Student: The target is 2-dehydro-3-deoxy-phosphogluconate aldolase from Gammaproteobacteria.

Target sequence: MNNWKTSAEQILTSGPVVPVIVINKLEHAVPLAKALVAGGVRVLEVTLRTDCALEAIRAIANEVPEAIIGAGTVINAQQLQAVTDAGAQFAISPA

Starting nanobody, numbered sequentially along the chain: QVQLQESGGGLVQPGGSLRLSCAASGSDSSIIAAGWYRQAPGKQREPVAISKVNVPPKYAEPVKGRFTISRDNAQNKVYLQMNSLKPEDTAVYYCWLFDLETLGDSWGQGTQVTVSS

Co-folded model of the target and the binder:
Amino acid sequence: MNNWKTSAEQILTSGPVVPVIVINKLEHAVPLAKALVAGGVRVLEVTLRTDCALEAIRAIANEVPEAIIGAGTVINAQQLQAVTDAGAQFAISPA
Amino acid sequence: QVQLQESGGGLVQPGGSLRLSCAASGSDSSIIAAGWYRQAPGKQREPVAISKVNVPPKYAEPVKGRFTISRDNAQNKVYLQMNSLKPEDTAVYYCWLFDLETLGDSWGQGTQVTVSS
């Protein structure tokens, strides 16, 4: 178990289940986040396994102010810095 | 659980200024997302200003250039500086904060702002 605080403010290690979303195309990021927020889902975790994940985080963080956007599967300091620079408000470390 | 207490509302003339303050208690966590919403009579609650870490603050169009959100993370406080107030700014203003422990919203009780001649 890895617990750490970052410039993304907080790393969540327990608590309620956060929905994980996979963004395969950058153009889908903002419409998907807006739809989820309209449906009452405001805390969003974007998996880092796709090529556009960082730019998807950036787009949602800046264009969907009601969303709390974070990154999943952050395993090192370089990834943590990258998601922080993209605007993520939280990061999830693997178990 | 985070508890929120607003202050700074009141009656003010058009063109005047008010500074709303919101104190968060019940958590040591830094404020990562906070904002102000308002509800005018007969209208739905709407966002006014939202501040999240790592991105610039966002404002509703009617308040851009007149209102400024700021945070004091050391004191767990969120502020809304409201300048050039207009009668259409009359509403109950609610502090909002994202609660890291529950991954949910926390809301204050609301503070009345009345702008009238």

Tutor: Every structure and outcome here is a computed view of the interface, with no laboratory measurement behind it.

Student: What does I32N+V55I+W96Y+T102Y do to the starting nanobody?

Tutor: It underperforms badly in silico, with no reliable binding pose. In the starting design, the binder's Val55 rests against the target's Ala61, Ile32 and Trp96 only graze the surface, and Thr102 has no stable contact. The larger isoleucine might crowd Ala61, but any of these substitutions could be responsible.

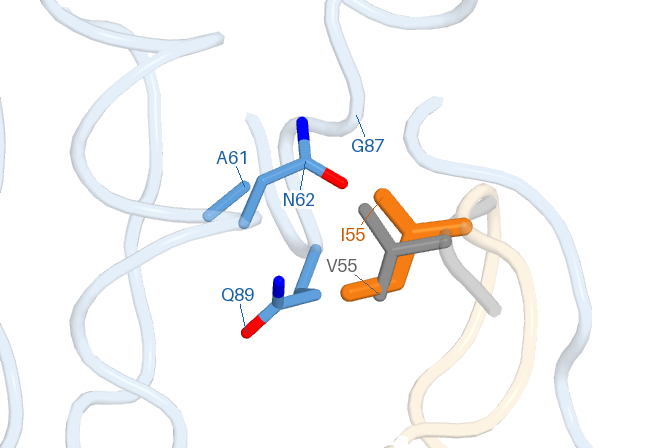
V55I near Ala61, Asn62, Gly87 and Gln89, with the old side chain gray, the new one orange and target residues blue. Throughout, dashed lines are the polar contacts of just the one model drawn; the description keeps to bonds found in a majority of the models.

Student: What about K52T, in CDR2?

Tutor: The predicted effect is strongly negative. The binder's Lys52 hydrogen-bonds to the backbone of the target's Val64, Pro65 and Ala67, and lies against Pro65 and Gln89. Lysine's long chain can deliver a charged amino group to a cluster of carbonyl oxygens. Threonine probably cannot reach them, and the mutant has no dependable pose.

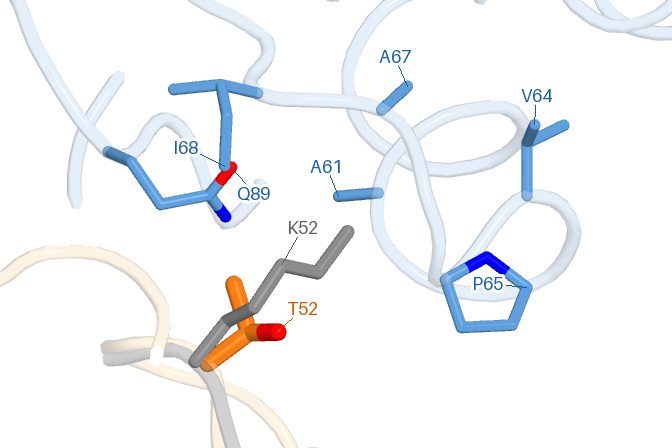
K52T with the target's Ala61, Val64, Pro65, Ala67, Ile68 and Gln89.

Student: How does I50Y+V53H compare with the start?

Tutor: It is predicted to be about neutral, so the start remains the running best. The binder shifts, and Tyr50 covers the target's Glu66 as well as Pro65, which Ile50 already touched. His53 keeps the main-chain hydrogen bond to the target's Gln89 but loses valine's packing there. A gain and a loss may be cancelling.

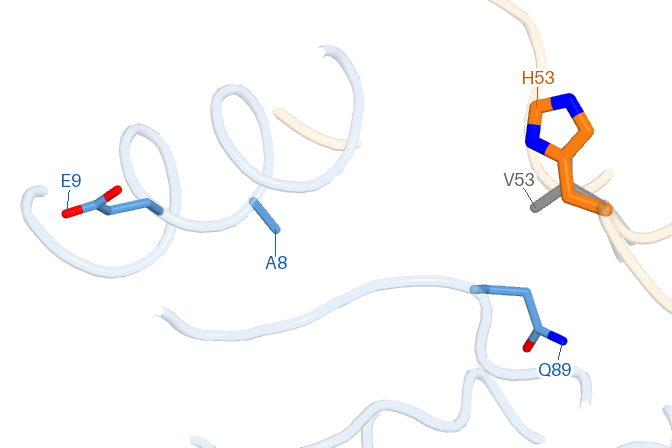
V53H beside the target's Ala8, Glu9 and Gln89.

Student: And V53I alone?

Tutor: That is a better predicted binder, and it becomes the running best. Like valine, Ile53 both packs against the target's Gln89 and bonds to it through the main chain, while the binder's Ile50 now reaches the target's Glu66. Isoleucine keeps valine's branched shape and adds a carbon, which may seat CDR2 more snugly.

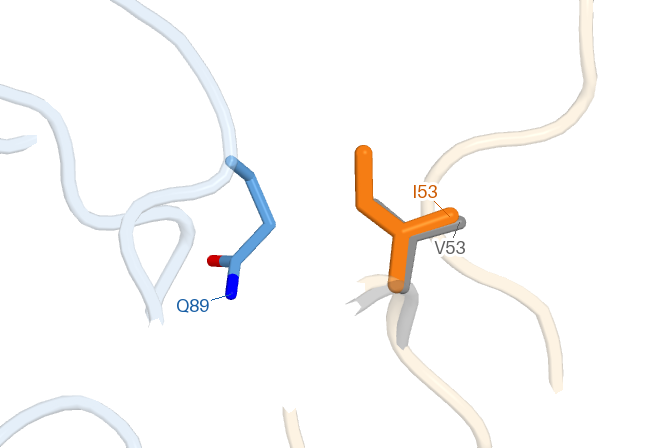
V53I next to the target's Gln89.

Student: What happens when A33L+I53L+G104I+D105Q is added to that?

Tutor: It is expected to hurt greatly, and no convincing complex emerges. Gln105 cannot form the salt bridge that the binder's Asp105 made with the target's Arg42. Leucine reshapes position 53 against the target's Gln89, and bulk arrives at Ala33, which skimmed the target's Ile68, and at Gly104, which had no stable contact. Their effects cannot be separated.

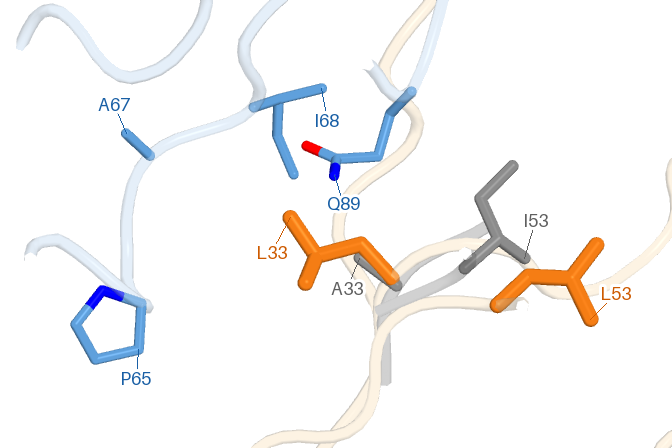
I53L and A33L near the target's Pro65, Ala67, Ile68 and Gln89.

Student: How does K52W fare?

Tutor: It is a far poorer predicted binder, without a credible pose. In the running best, Lys52 bonds to the backbone of the target's Ala61 as well as Val64, Pro65 and Ala67. Tryptophan is large, but rigid and uncharged. Taken with threonine, this suggests the site needs a slender chain with a hydrogen-bonding tip.

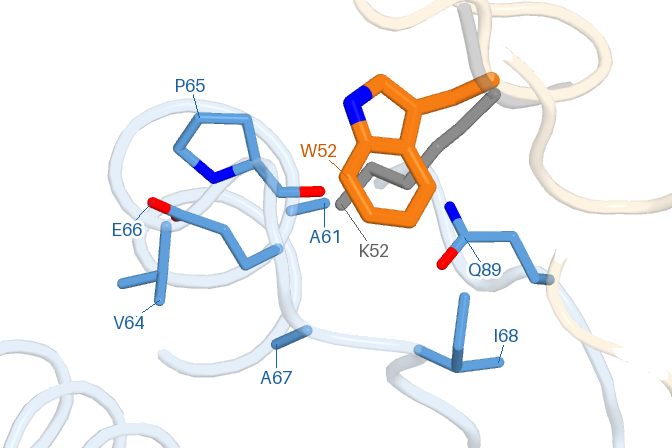
K52W among the target's Ala61, Val64, Pro65, Ala67, Ile68 and Gln89.

Student: What is the prediction for S30R+D105E?

Tutor: This mutant outperforms in silico and takes over as the running best. In CDR3, Glu105 preserves the salt bridge to the target's Arg42 with a longer side chain. In CDR1, Arg30 brushes the target's Ile11, whereas serine had no lasting contact. The pose moves, and the binder's Leu100 settles against the target's Phe90. Either substitution could be driving the gain.

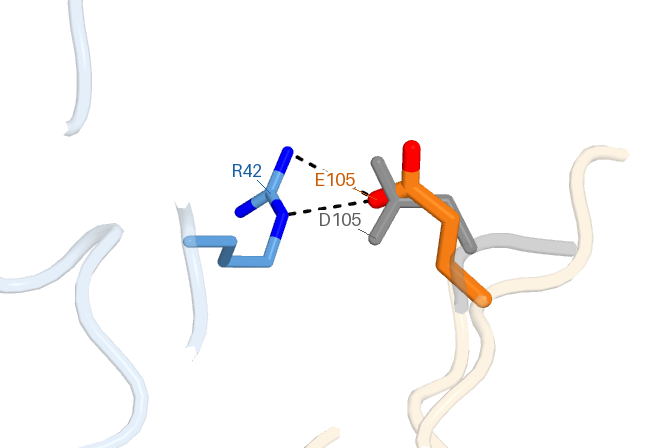
D105E with the target's Arg42.

Student: What if E105Q follows?

Tutor: The predicted effect is negative. Glutamine is nearly glutamate's shape but has no charge, and the salt bridge to the target's Arg42 dwindles to a faint touch. As the binder shifts, its Arg71 leaves the target's Trp4, while its Lys58 gains a hydrogen bond to the target's Asn62 backbone. The comparison suggests that the charge itself matters, so Glu105 stays.

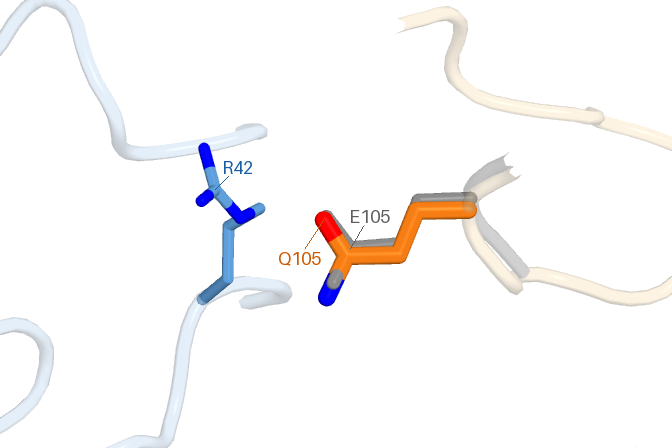
E105Q with the target's Arg42.

Student: What about P56S, in CDR2?

Tutor: It makes essentially no difference in silico and is not carried forward. The binder's Pro56 only skims the target's Asn62, and serine makes no consistent contact. Neither that touch nor proline's rigidity seems to contribute much.

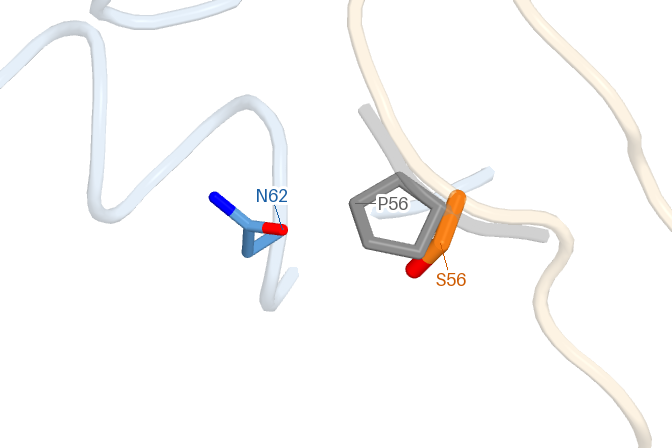
P56S near the target's Asn62.

Student: And T102L, in CDR3?

Tutor: It is predicted to be deleterious, so it is dropped. Neither threonine nor leucine holds a contact with the target, and the binder's Lys58 even gains the hydrogen bond to the target's Asn62 backbone. The contacts do not explain this result.

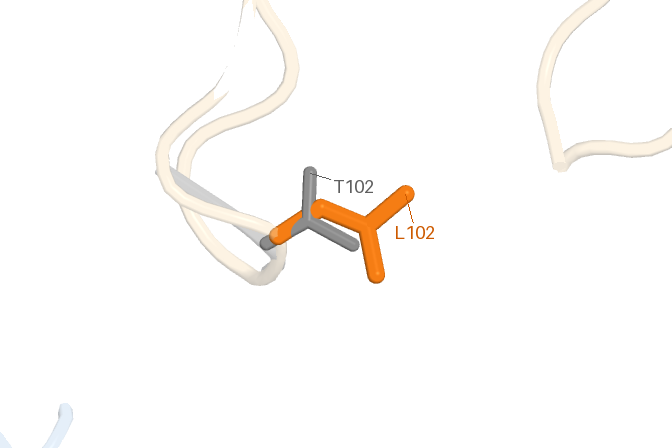
T102L, with no target residue close enough to be drawn.

Student: How does I31L+I32V+N54D+T102I do?

Tutor: It underperforms severely in silico, with no trustworthy pose. The binder's Asn54 lay against the target's Gly87 and hydrogen-bonded to the Ala88 backbone, a bond aspartate may be unable to make. Valine also shortens Ile32, which rested on the target's Gln89. Ile31 only grazed the target's Trp4, and Thr102 had no regular partner. This mutant cannot single out a cause.

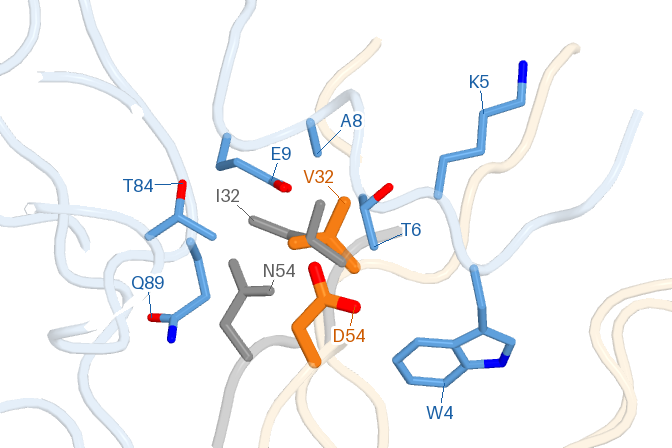
N54D and I32V near the target's Trp4, Thr6, Thr84 and Gln89.

Student: What does R30E+A33G+D99F+T102W give?

Tutor: A better predicted binder, which becomes the running best. Glu30 lightly touches the target's Lys5, where Arg30 brushed Ile11, and Trp102 now skims the target's Gly15 and Pro16. Gly33 gives up alanine's faint contacts with the target's Trp4 and Ile68, and Phe99, like the aspartate before it, has no steady partner.

Elsewhere, the binder's Lys52 gains packing on the target's Ile68, Leu103 on Phe90, and Lys58 bonds to the Asn62 backbone. The benefit may come from a better overall fit, but no single substitution can be credited.

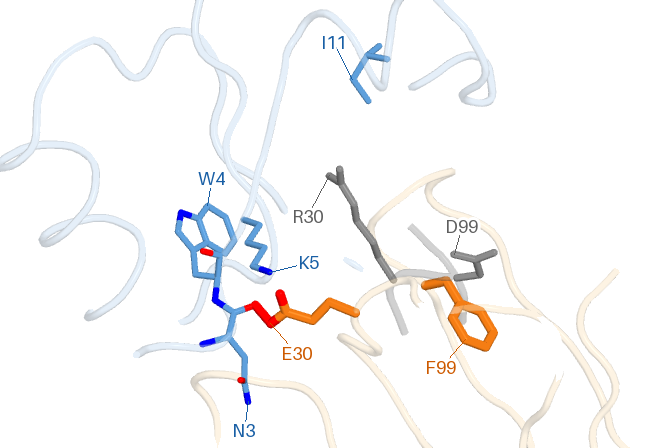
R30E and D99F with the target's Asn3, Trp4, Lys5 and Ile11.

Student: From there, what about E30I+I53V+F98N+W102T?

Tutor: It is expected to hurt a great deal, and the pose becomes uncertain. The binder's Phe98 lay across the target's Arg42, Val43 and Ile68, a largely hydrophobic patch that small, polar asparagine would cover poorly. Valine also trims Ile53, which by now touches the target's Trp4 as well as Gln89, and the light contacts of Glu30 and Trp102 are disturbed. Losing Phe98 is a plausible cause, though it is not isolated.

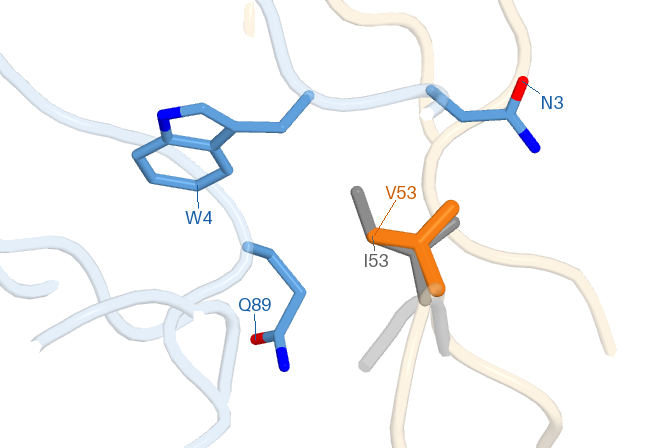
I53V beside the target's Asn3, Trp4 and Gln89.

Student: And N54Y+L100G?

Tutor: The predicted effect is sharply negative, with no well-defined complex. Tyrosine puts a large ring where the binder's Asn54 fitted against the target's Gly87 and bonded to the Ala88 backbone. Glycine removes the Leu100 side chain, now resting on the target's Lys5, and may loosen CDR3. Either could be costly.

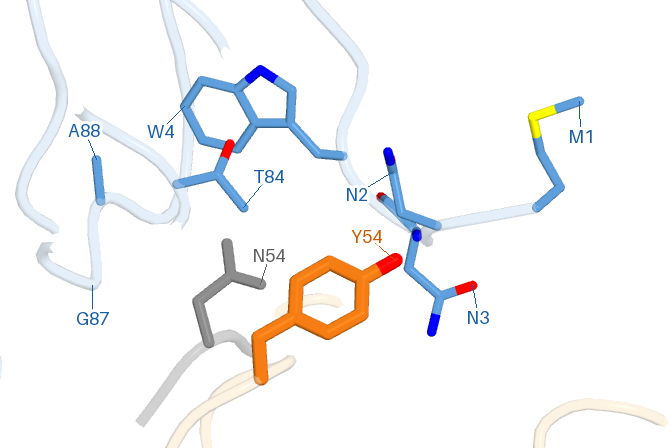
N54Y near the target's Asn3, Trp4, Thr84, Gly87 and Ala88.

Student: What does N54D do by itself?

Tutor: It is predicted to be strongly deleterious, although a pose survives. Asp54 sits against the target's Gly87 and Ala88, but the hydrogen bond to the Ala88 backbone is gone. Asparagine's amide can donate to a carbonyl oxygen and aspartate's carboxylate cannot, which likely explains the loss.

The binder's Tyr37 also leaves the target's Glu66, and Lys52 loses its bond to the target's Ala61. New packing by Ile53 on the target's Thr6, and by Leu100 and Leu103 on its Leu12, does not compensate.

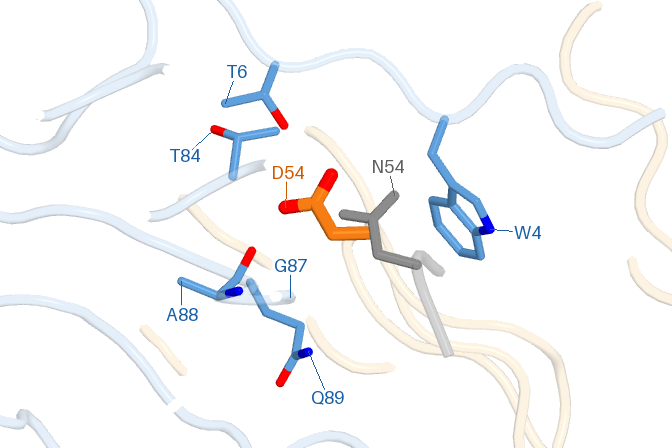
N54D with the target's Trp4, Thr6, Thr84, Gly87, Ala88 and Gln89.

Student: How about I32T+K52N+N54M+F98I?

Tutor: That is a much poorer predicted binder, with no reliable placement. Asn52 probably falls short of the target backbone that lysine reached, and Met54 has no amide for the target's Ala88. Ile98 lacks the ring that covered the target's Arg42, Val43 and Ile68, while Thr32 offers less hydrophobic surface to its Gln89. The damage could come from any of them.

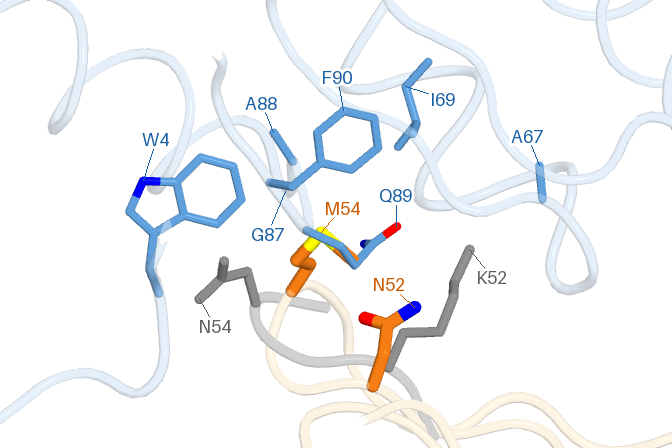
K52N and N54M near the target's Ala67, Gly87, Ala88, Gln89 and Phe90.

Student: What is the outcome for K52Y?

Tutor: It underperforms by a wide margin in silico, and no clear pose is found. Tyrosine has a hydroxyl at its tip, but that is unlikely to replace lysine's bonds to the backbone of the target's Ala61, Val64, Pro65 and Ala67. As with threonine and tryptophan, the likely problem is losing a charged donor on a flexible chain.

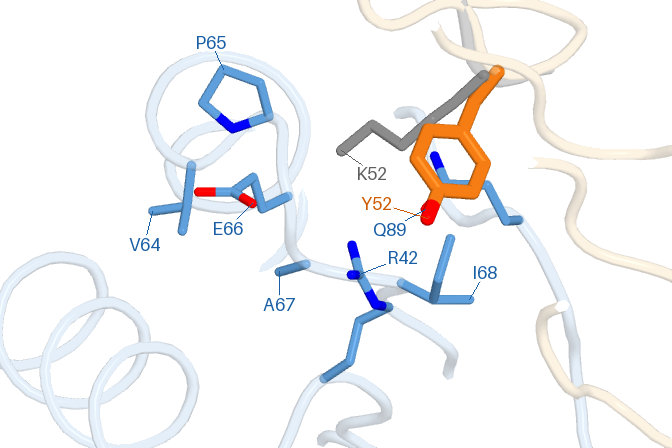
K52Y among the target's Val64, Pro65, Glu66, Ala67, Ile68 and Gln89.

Student: And I53L+N54G+V55I+F98K?

Tutor: It is expected to hurt substantially, leaving no dependable complex. Glycine removes the amide that bonded to the target's Ala88. On either side, Leu53 alters the shape facing the target's Trp4 and Gln89, and Ile55 adds bulk by its Ala61 and Gly87. Lys98 replaces a ring with a positive charge beside the target's Arg42. Their separate costs are unknown.

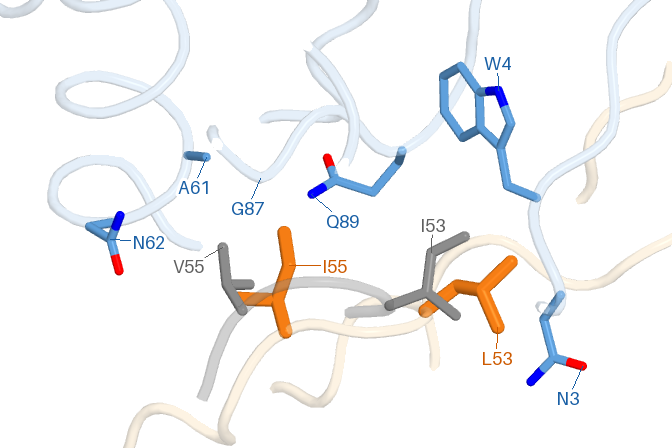
V55I and I53L near the target's Trp4, Ala61, Asn62, Gly87 and Gln89.

Student: Which design comes out best overall?

Tutor: The one carrying S30E+A33G+V53I+D99F+T102W+D105E relative to the start. It is a far better predicted binder than the starting nanobody, with a confidently modelled interface.

Its sequence: QVQLQESGGGLVQPGGSLRLSCAASGSDSEIIGAGWYRQAPGKQREPVAISKINVPPKYAEPVKGRFTISRDNAQNKVYLQMNSLKPEDTAVYYCWLFFLEWLGESWGQGTQVTVSS

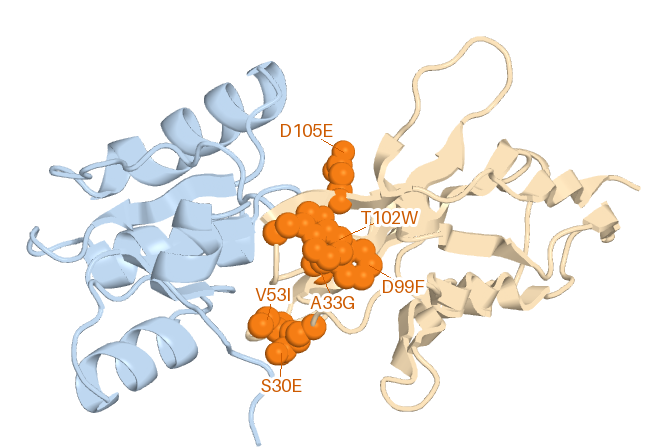
The whole final complex, with the target pale blue, the binder pale orange and the side chains that differ from the start as orange spheres.

Student: So what does this target want from a binder?

Tutor: The predictions favor a CDR2 that hydrogen-bonds to the target's exposed backbone. That means lysine at binder position 52, reaching the target's Ala61, Val64, Pro65 and Ala67, and asparagine at 54 for its Ala88. Between them, isoleucine is preferred to valine at 53, against the target's Trp4 and Gln89. In CDR3, they favor an acidic side chain at 105 to pair with the target's Arg42.

The model also keeps hydrophobic support: the binder's Phe98 on the target's Val43 and Ile68, Leu103 on Pro16 and Phe90, and Ile50 on Pro65 and Glu66. From the framework, Tyr37 bonds to the target's Arg42 and Glu66. The evidence here is less direct, since these residues were never changed alone.

The predictions argue against short or aromatic replacements for Lys52, aspartate at 54 and losing the charge at 105. Mutants that replaced Phe98 also fared badly, always alongside other substitutions. Peripheral positions need individual judgment: serine is tolerated at 56, yet leucine at 102 is predicted to hurt without any steady contact with the target.